# Side-chain replacements in a minibinder against an MbtH-like protein

The binder covered a surface of the target made up of a short stretch of β-strand, the loops around it and part of the helical region. The target was an MbtH-like domain-containing protein from Actinomycetes, and the starting design was a 92-residue minibinder that presented mainly strands to it. All structures and changes in binding were computational predictions, and none was measured.

Target sequence: MATNPFEDENGSYLVLVNAEGQHSLWPSFVEVPAGWERAFGEDTRQACLDYVEQNWTDMRPKSLIEAMDAQHTGA

Starting binder sequence: MELKIVNLKTDEDGITTVEVEYDGIKFHVYYIKELDILQAFAYDDNGDGIHMIFKVDGKKVEQVLAKTSASGLITEETVKEVMEEVLEILNQ

The two are predicted to dock like this:
């Protein structure tokens, strides 16, 4: 029914990461956009999702983390 | 509830990147029109975050994937509503 490549349970995927540490599932045949790099893959959809869950645990962008740390050392 | 487009550009790959602010939440949005995909990375100044991928179906979006931060203060409903508004803007 739905044939979208982001929903294909049998497709091949990458995990992309940007400079802010944000992660995204990405179908392996789609061109990687500027500002993103392959961090994992090519692998199954579930393997890529597992990678994201294991490696992107603090979802704050890096720039926000740095700004919050710089504002105050004694929260 | 004012949605503000902060930045918008489309590259030659057909991916439209949109930066949006709504109700104190910042969004980095990627619209991949040829695949009918909208991606959102949303966060606020409190350190809450959410990532969602939506399939576009006409004027509506359907959730494909969601990953929320432990606090969960930014809701999936809010992200969906913002993405539908962004979609309407991008298709005009």
């Amino acid at each position: 029914m739905a044939t979208n490549p982001f929903e294909d349970e049998n497709g091949s995927y990458l995990v992309l990461v940007n400079a802010e540490g944000q992660h995204s599932l990405w179908p392996s045949f789609v061109e990687v956009p500027a500002g993103w790099e392959r961090a994992f893959g090519e692998d199954t959809r579930q393997a890529c999702l597992d990678y994201v869950e294991q490696n992107w645990t603090d979802m704050r962008p890096k720039s926000l983390i740095e700004a919050m740390d710089a504002q105050h050392t004694g929260a | 509830m004012e949605l503000k487009i902060v930045n918008l550009k489309t590259d030659e790959d057909g991916i439209t990147t949109v930066e949006v602010e709504y109700d104190g939440i910042k969004f980095h949005v990627y619209y991949i029109k040829e695949l009918d995909i909208l991606q959102a990375f949303a966060y606020d100044d409190n350190g809450d975050g959410i990532h969602m991928i939506f399939k576009v179906d006409g004027k509506k979006v359907e959730q494909v994937l969601a990953k929320t931060s432990a606090s969960g203060l930014i809701t999936e409903e809010t992200v969906k509503e913002v993405m539908e508004e962004v979609l309407e803007i991008l298709n005009q």

Each variant was built on the reference, meaning the best design up to that point, and compared with it. All replacements were in the binder.

## 1. H28Y+I37A+Y43L

These replacements lay on neighboring strands. H28 had only grazed target Q22, whereas I37 rested against target N4 and F6, and Y43 against target P61.

In the predicted comparison, the reference held a large advantage and was kept. The variant could not be placed reliably on the target. Shortening I37 and removing the ring of Y43 may have cost nonpolar contact, but neither effect could be separated from that of H28Y.

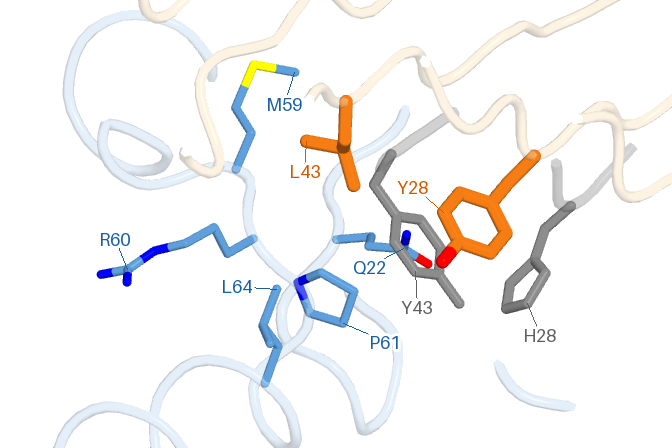
Y43L and H28Y are shown near target Q22, P61 and L64, with old side chains in gray, new ones in orange and target residues in blue. These views use one predicted model apiece and draw its polar contacts as dashes; only those that persist from model to model count as bonds in the text.

## 2. G49I+S69L

Both positions faced target M59. G49, on a strand, scarcely reached it, while S69 lay against it from a loop.

The predicted outcome was a steep decline in binding, and the pair was discarded. No dependable binding arrangement emerged. Two bulky hydrophobic side chains may have crowded the space around the methionine.

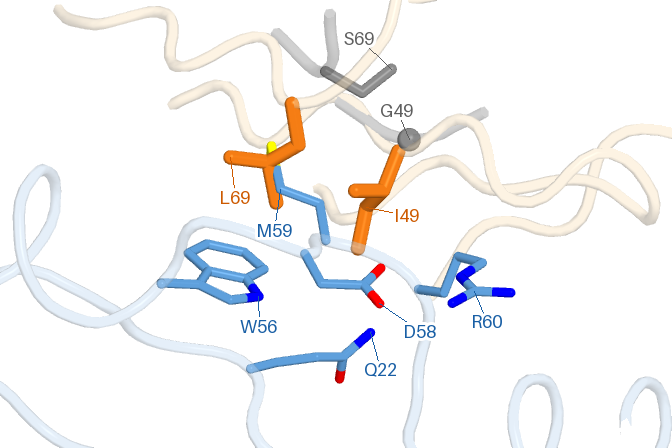
G49I and S69L are shown near target W56, M59 and R60, with the variant superimposed on the earlier design's pose.

## 3. L35Y

L35, in a loop, touched target V30 and formed a backbone hydrogen bond with target N4.

The effect on computed binding was positive, and the variant became the reference. Y35 preserved both interactions and also reached target P5 and F6, although binder I53 lost contact with F6. The broad aromatic ring probably covered this nonpolar patch more fully than leucine had.

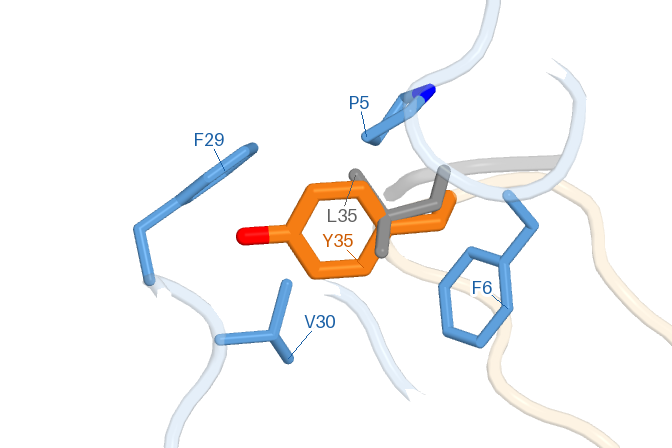
L35Y is shown with target P5, F6, F29 and V30.

## 4. D13N+S69Q

Both residues sat in loops and made only marginal contact in the reference, D13 with target P33 and S69 with target M59.

The model's verdict was essentially unchanged binding, so the reference stayed. N13 brushed target E31. Q69 lay against target M59 and hydrogen-bonded to the backbone of target T57 and M59. These bonds may have brought little because they merely replaced bonds to water.

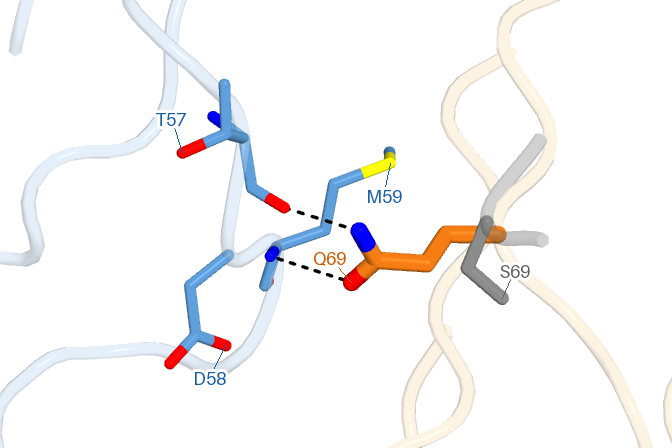
S69Q is shown with target T57, D58 and M59.

## 5. K55S+V64I

K55 and V64, on adjacent strands, both touched target E7, and K55 formed a salt bridge with it.

With these replacements in place, predicted binding was weaker than for the reference, and they were dropped. S55 hydrogen-bonded to target N4 and E7, while I64 met target L25, R45 and L49. Other contacts shifted too: binder I32 left target F6, and binder I53 took over from L65 at target L25. Either the loss of the salt bridge or this rearrangement could have been responsible.

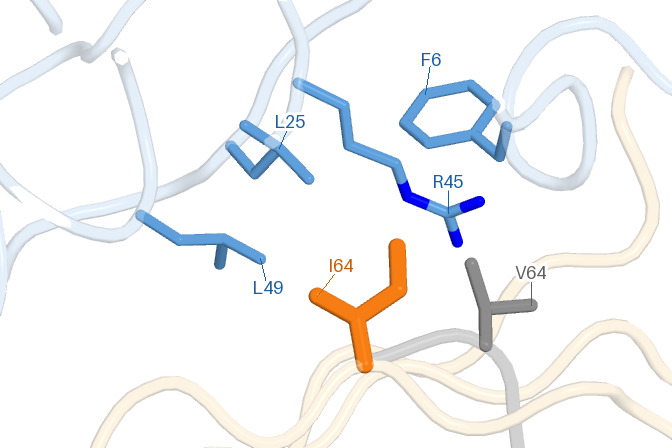
V64I is shown with target L25, R45 and L49, with the old binder superimposed on the new pose.

## 6. E2I+D13N+G49T

The loop residue E2 had no persistent contact with the target. D13 was at the fringe of target P33, and G49 at the fringe of target M59.

The combination was a predicted gain for binding and became the reference. I2 remained out of contact, N13 settled against target E31, and T49 reached target M59 and R60, while binder Y35 lost contact with target F6.

D13N removed a negative charge near an acidic target residue, but it had brought no net gain in variant 4. G49T was therefore a plausible contributor, though it was not tested alone. Threonine suits β-strands and may have fitted a space too tight for the isoleucine of variant 2.

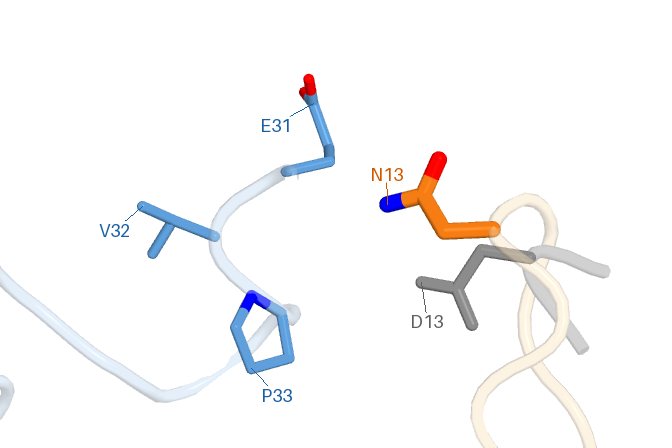
D13N is shown with target E31, V32 and P33.

## 7. H28N+F41L+L65I

Of these strand residues, H28 lightly touched target Q22. F41 nestled among target Q22, H23, W36 and W56, and L65 lay against target L25 and L49.

The comparison favored the reference by a wide predicted margin, and it was retained. N28 stayed marginal, L41 held only the target tryptophans, and I65 touched target E7 in place of the leucines. Binder K67 lost its contact with target V52, its salt bridge to E53 and its hydrogen bond to the W56 backbone. New contacts with target S24 and M59 apparently did not compensate for this broad disturbance.

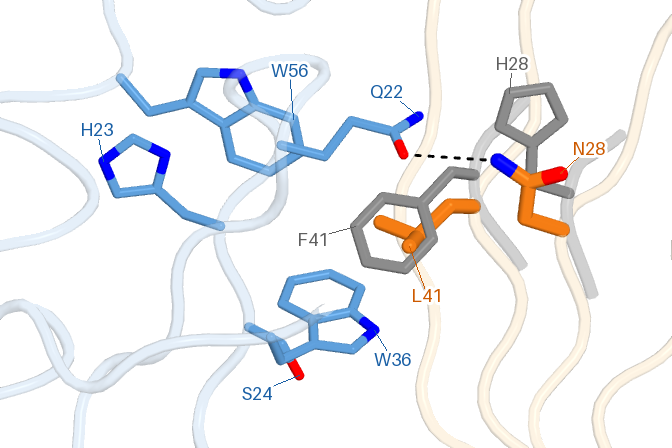
F41L and H28N are shown with target Q22, H23, W36 and W56.

## 8. F41I

This variant changed only the phenylalanine that sat among target Q22, H23, W36 and W56.

The computed outcome was a sharp decline in binding, and F41 was kept. I41 still touched target Q22 and W36 but no longer H23 or W56. Farther away, binder Y35 lost its backbone bond to target N4, Y43 left target L64 and T49 left target R60, while contacts formed with target S24 and M59. A flat aromatic ring appeared necessary to fill this site and seat the rest of the binder, and hydrophobicity alone was not enough.

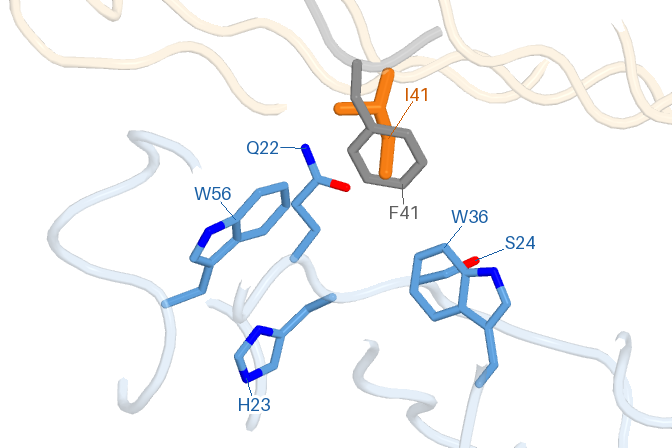
F41I is shown with target Q22, H23, W36 and W56.

## 9. F41N+D45V+G47Y

F41 occupied the site lined by target W36 and W56. D45, in a loop, and G47, on the next strand, were loosely adjacent to target L64 and M68, and G47 also to target R60.

The effect on predicted binding was strongly negative, and the variant was set aside. It had no reliable position on the target. Given variant 8, replacing the ring with a small polar amide was probably sufficient to explain this, so little could be learned about the other two replacements.

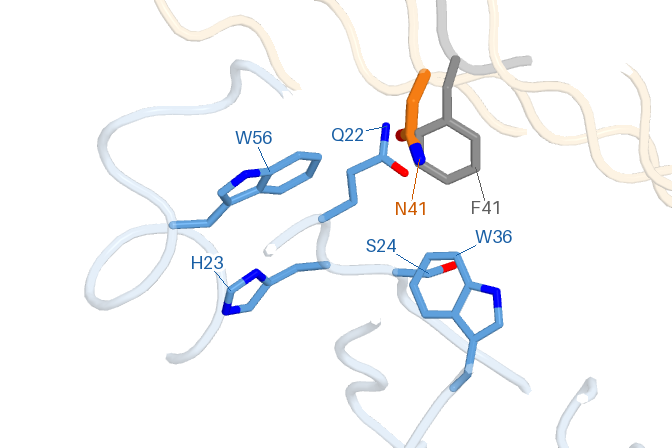
F41N is shown with target Q22, H23, W36 and W56.

## 10. D11N+G47S+K67E

All three residues lay in strands. D11 skimmed target P33, and G47 skimmed target R60, L64 and M68. K67 ran along target V52, W56 and M59, forming a salt bridge with target E53 and a hydrogen bond to the W56 backbone.

The verdict was greatly reduced binding in the model, and the reference stood. The complex could not be modelled with confidence. Charge reversal was the likeliest cause, since glutamate would repel target E53 and could not donate the hydrogen bond. However, G47 had now been replaced in two heavily disfavored variants, and a requirement for glycine could not be excluded.

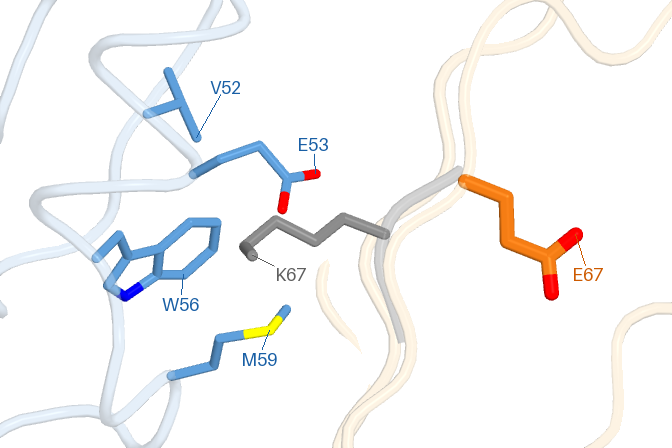
K67E is shown with target V52, E53, W56 and M59.

## 11. I32L+Y35H+D44T

The strand residue I32 touched target W26, and D44, also in a strand, hardly reached target L64. Y35 covered target P5, F29 and V30 and made the backbone bond to target N4.

Binding was predicted to be weaker with these replacements than without, and they were not adopted. L32 added target F6 to its contact with W26, and T44 remained peripheral. H35 retained target P5 and V30 but lost F29 and the bond to N4, which suggested that the smaller, more polar ring suited the patch less well.

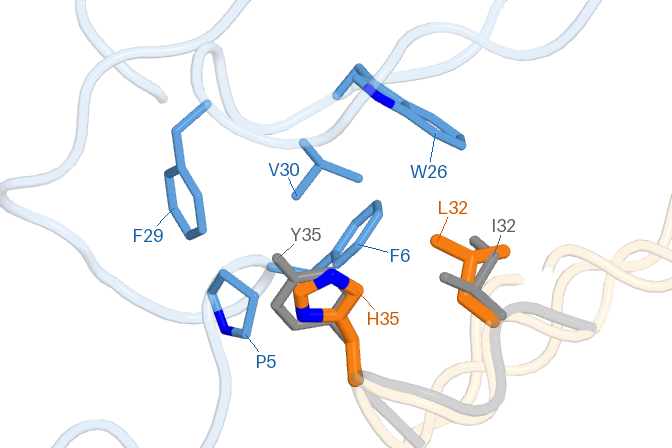
Y35H and I32L are shown with target P5, F6, W26, F29 and V30.

## 12. H28Y+Y35R

H28 had minimal contact with target Q22, while Y35 spanned target P5, F29 and V30 and was bonded through its backbone to target N4.

The pair was a major loss for predicted binding and was rejected. The model found no convincing placement. A flexible, charged arginine was probably a poor match for the nonpolar patch, but H28Y had also been present in variant 1 and may have contributed.

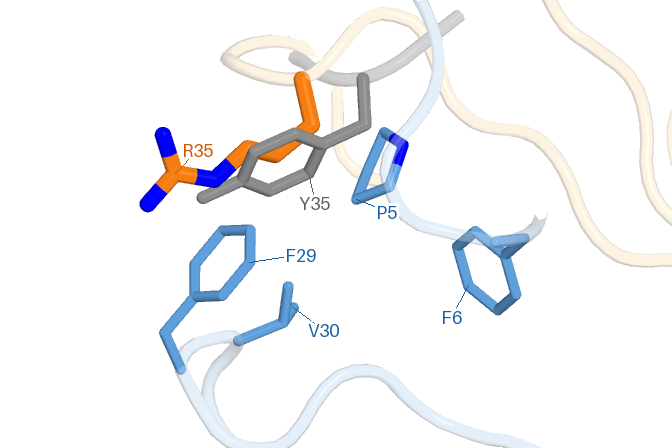
Y35R is shown with target P5, F6, F29 and V30.

## 13. I37V+K55R

Both strand residues faced the target's N-terminal loop, where I37 touched N4 and F6 and K55 formed the salt bridge with E7.

The predicted advantage went to the variant, which became the reference. V37 kept the contact with target F6 but not N4. R55 maintained the salt bridge and also reached target N4. The longer arginine may have used room vacated at position 37, although the two contributions were not separated.

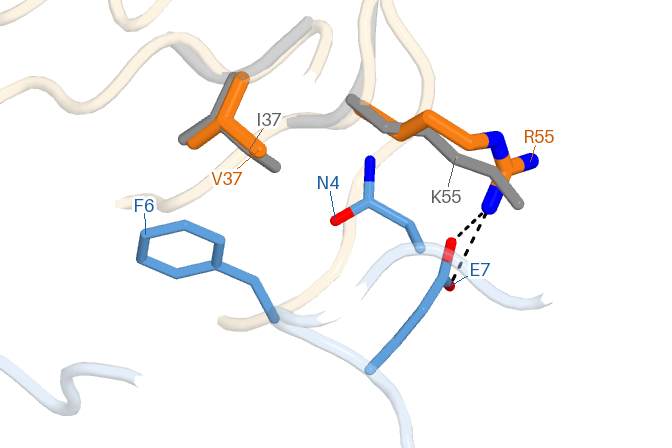
K55R and I37V are shown with target N4, F6 and E7.

## 14. I15V+Y43H

Of these two strand residues, I15 leaned on target W26, and Y43 on target P61 and L64.

The modelled outcome was no appreciable change in binding, and the reference was retained. H43 made the same contacts as tyrosine, so a smaller ring seemed adequate there. V15 had no lasting target contact. Binder Y30 lost a hydrogen bond to target W36, and binder I32 and I53 both left target F6. The contacts did not explain why these losses cost so little.

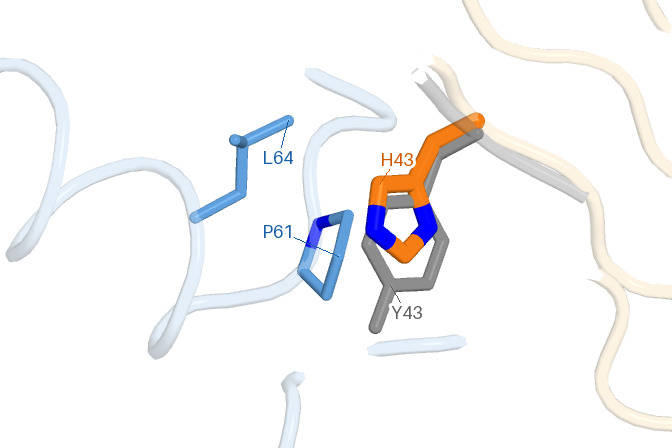
Y43H is shown with target P61 and L64.

## 15. T49A+L65S

On neighboring strands, binder T49 contacted target M59 and R60, and binder L65 contacted target L49.

The effect on expected binding was negative, and neither replacement was kept. A49 touched only target M59, and S65 made no sustained contact. Both replacements shortened a side chain and probably left target surface uncovered, but their shares of the loss were unknown.

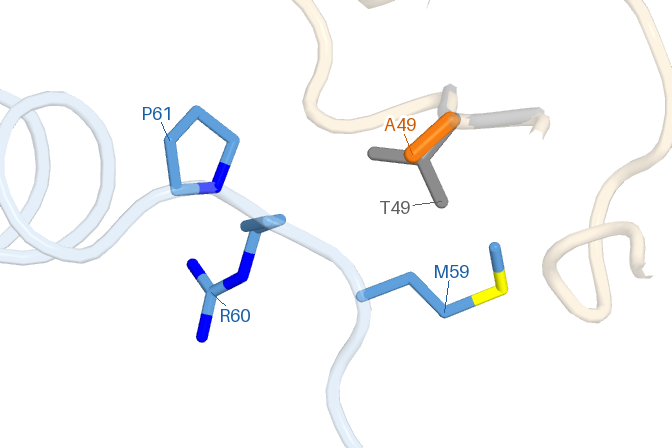
T49A is shown with target M59, R60 and P61.

## 16. Y30I+I32L

These residues shared a strand. Y30 lay against target W36 and hydrogen-bonded to it, while I32 touched target F6 and W26.

The verdict was improved binding in the prediction, and the variant became the reference. I30 remained against target W36 without the hydrogen bond, and L32 kept both aromatic partners. The contacts offered no clear explanation, though a closer nonpolar fit was possible. I32L had also appeared in the disfavored variant 11, so its own contribution remained uncertain.

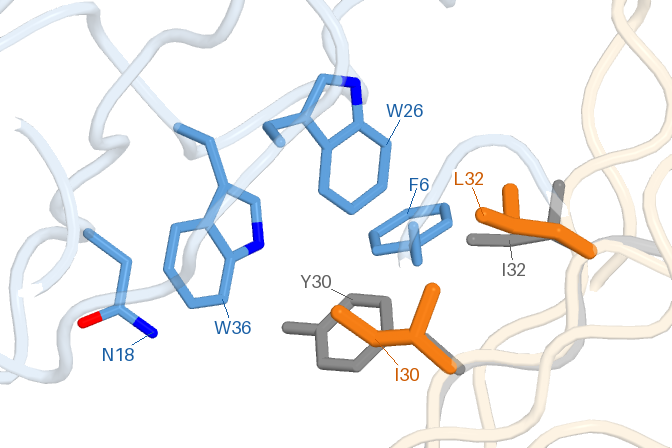
I32L and Y30I are shown with target F6, W26 and W36.

## The best design and the target's preferences

Variant 16 was the best design overall, carrying E2I+D13N+Y30I+I32L+L35Y+I37V+G49T+K55R. It was predicted to bind far better than the starting design, and its interface was modelled with confidence.

Final binder sequence: MILKIVNLKTDENGITTVEVEYDGIKFHVIYLKEYDVLQAFAYDDNGDTIHMIFRVDGKKVEQVLAKTSASGLITEETVKEVMEEVLEILNQ

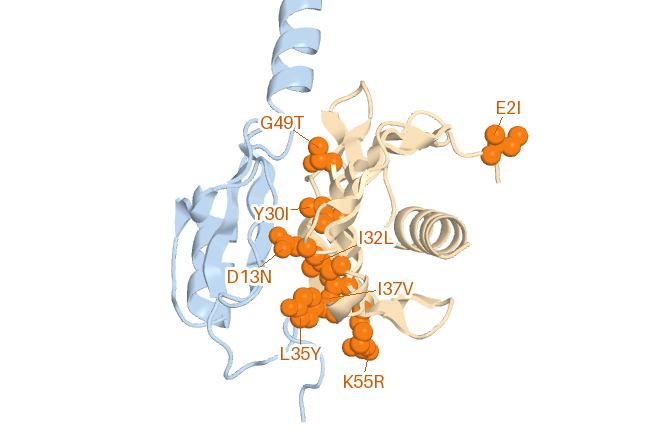
The final complex is shown with the target in pale blue, the binder in pale orange and side chains that differ from the start as orange spheres.

The predictions favored two aromatic anchors on the binder, each supported by a single replacement: F41 among target Q22, H23, W36 and W56, and Y35 over target P5, F29 and V30. Evidence elsewhere came from combined replacements and was less certain. It favored aliphatic side chains at binder positions 30, 32 and 37 against target W36, W26 and F6, a compact threonine at 49 beside target M59 and R60, and leucine at 65 against target L25 and L49. Either tyrosine or histidine appeared acceptable at binder position 43, beside target P61 and L64.

The favored designs also paired positive charges with the target's glutamates, binder R55 with E7 and binder K67 with E53. The predictions argued most clearly against removing the ring at binder position 41. More tentatively, they argued against giving up either salt bridge, placing histidine or arginine at 35, introducing bulky hydrophobic residues at 49 and 69 together, and replacing binder H28 or G47.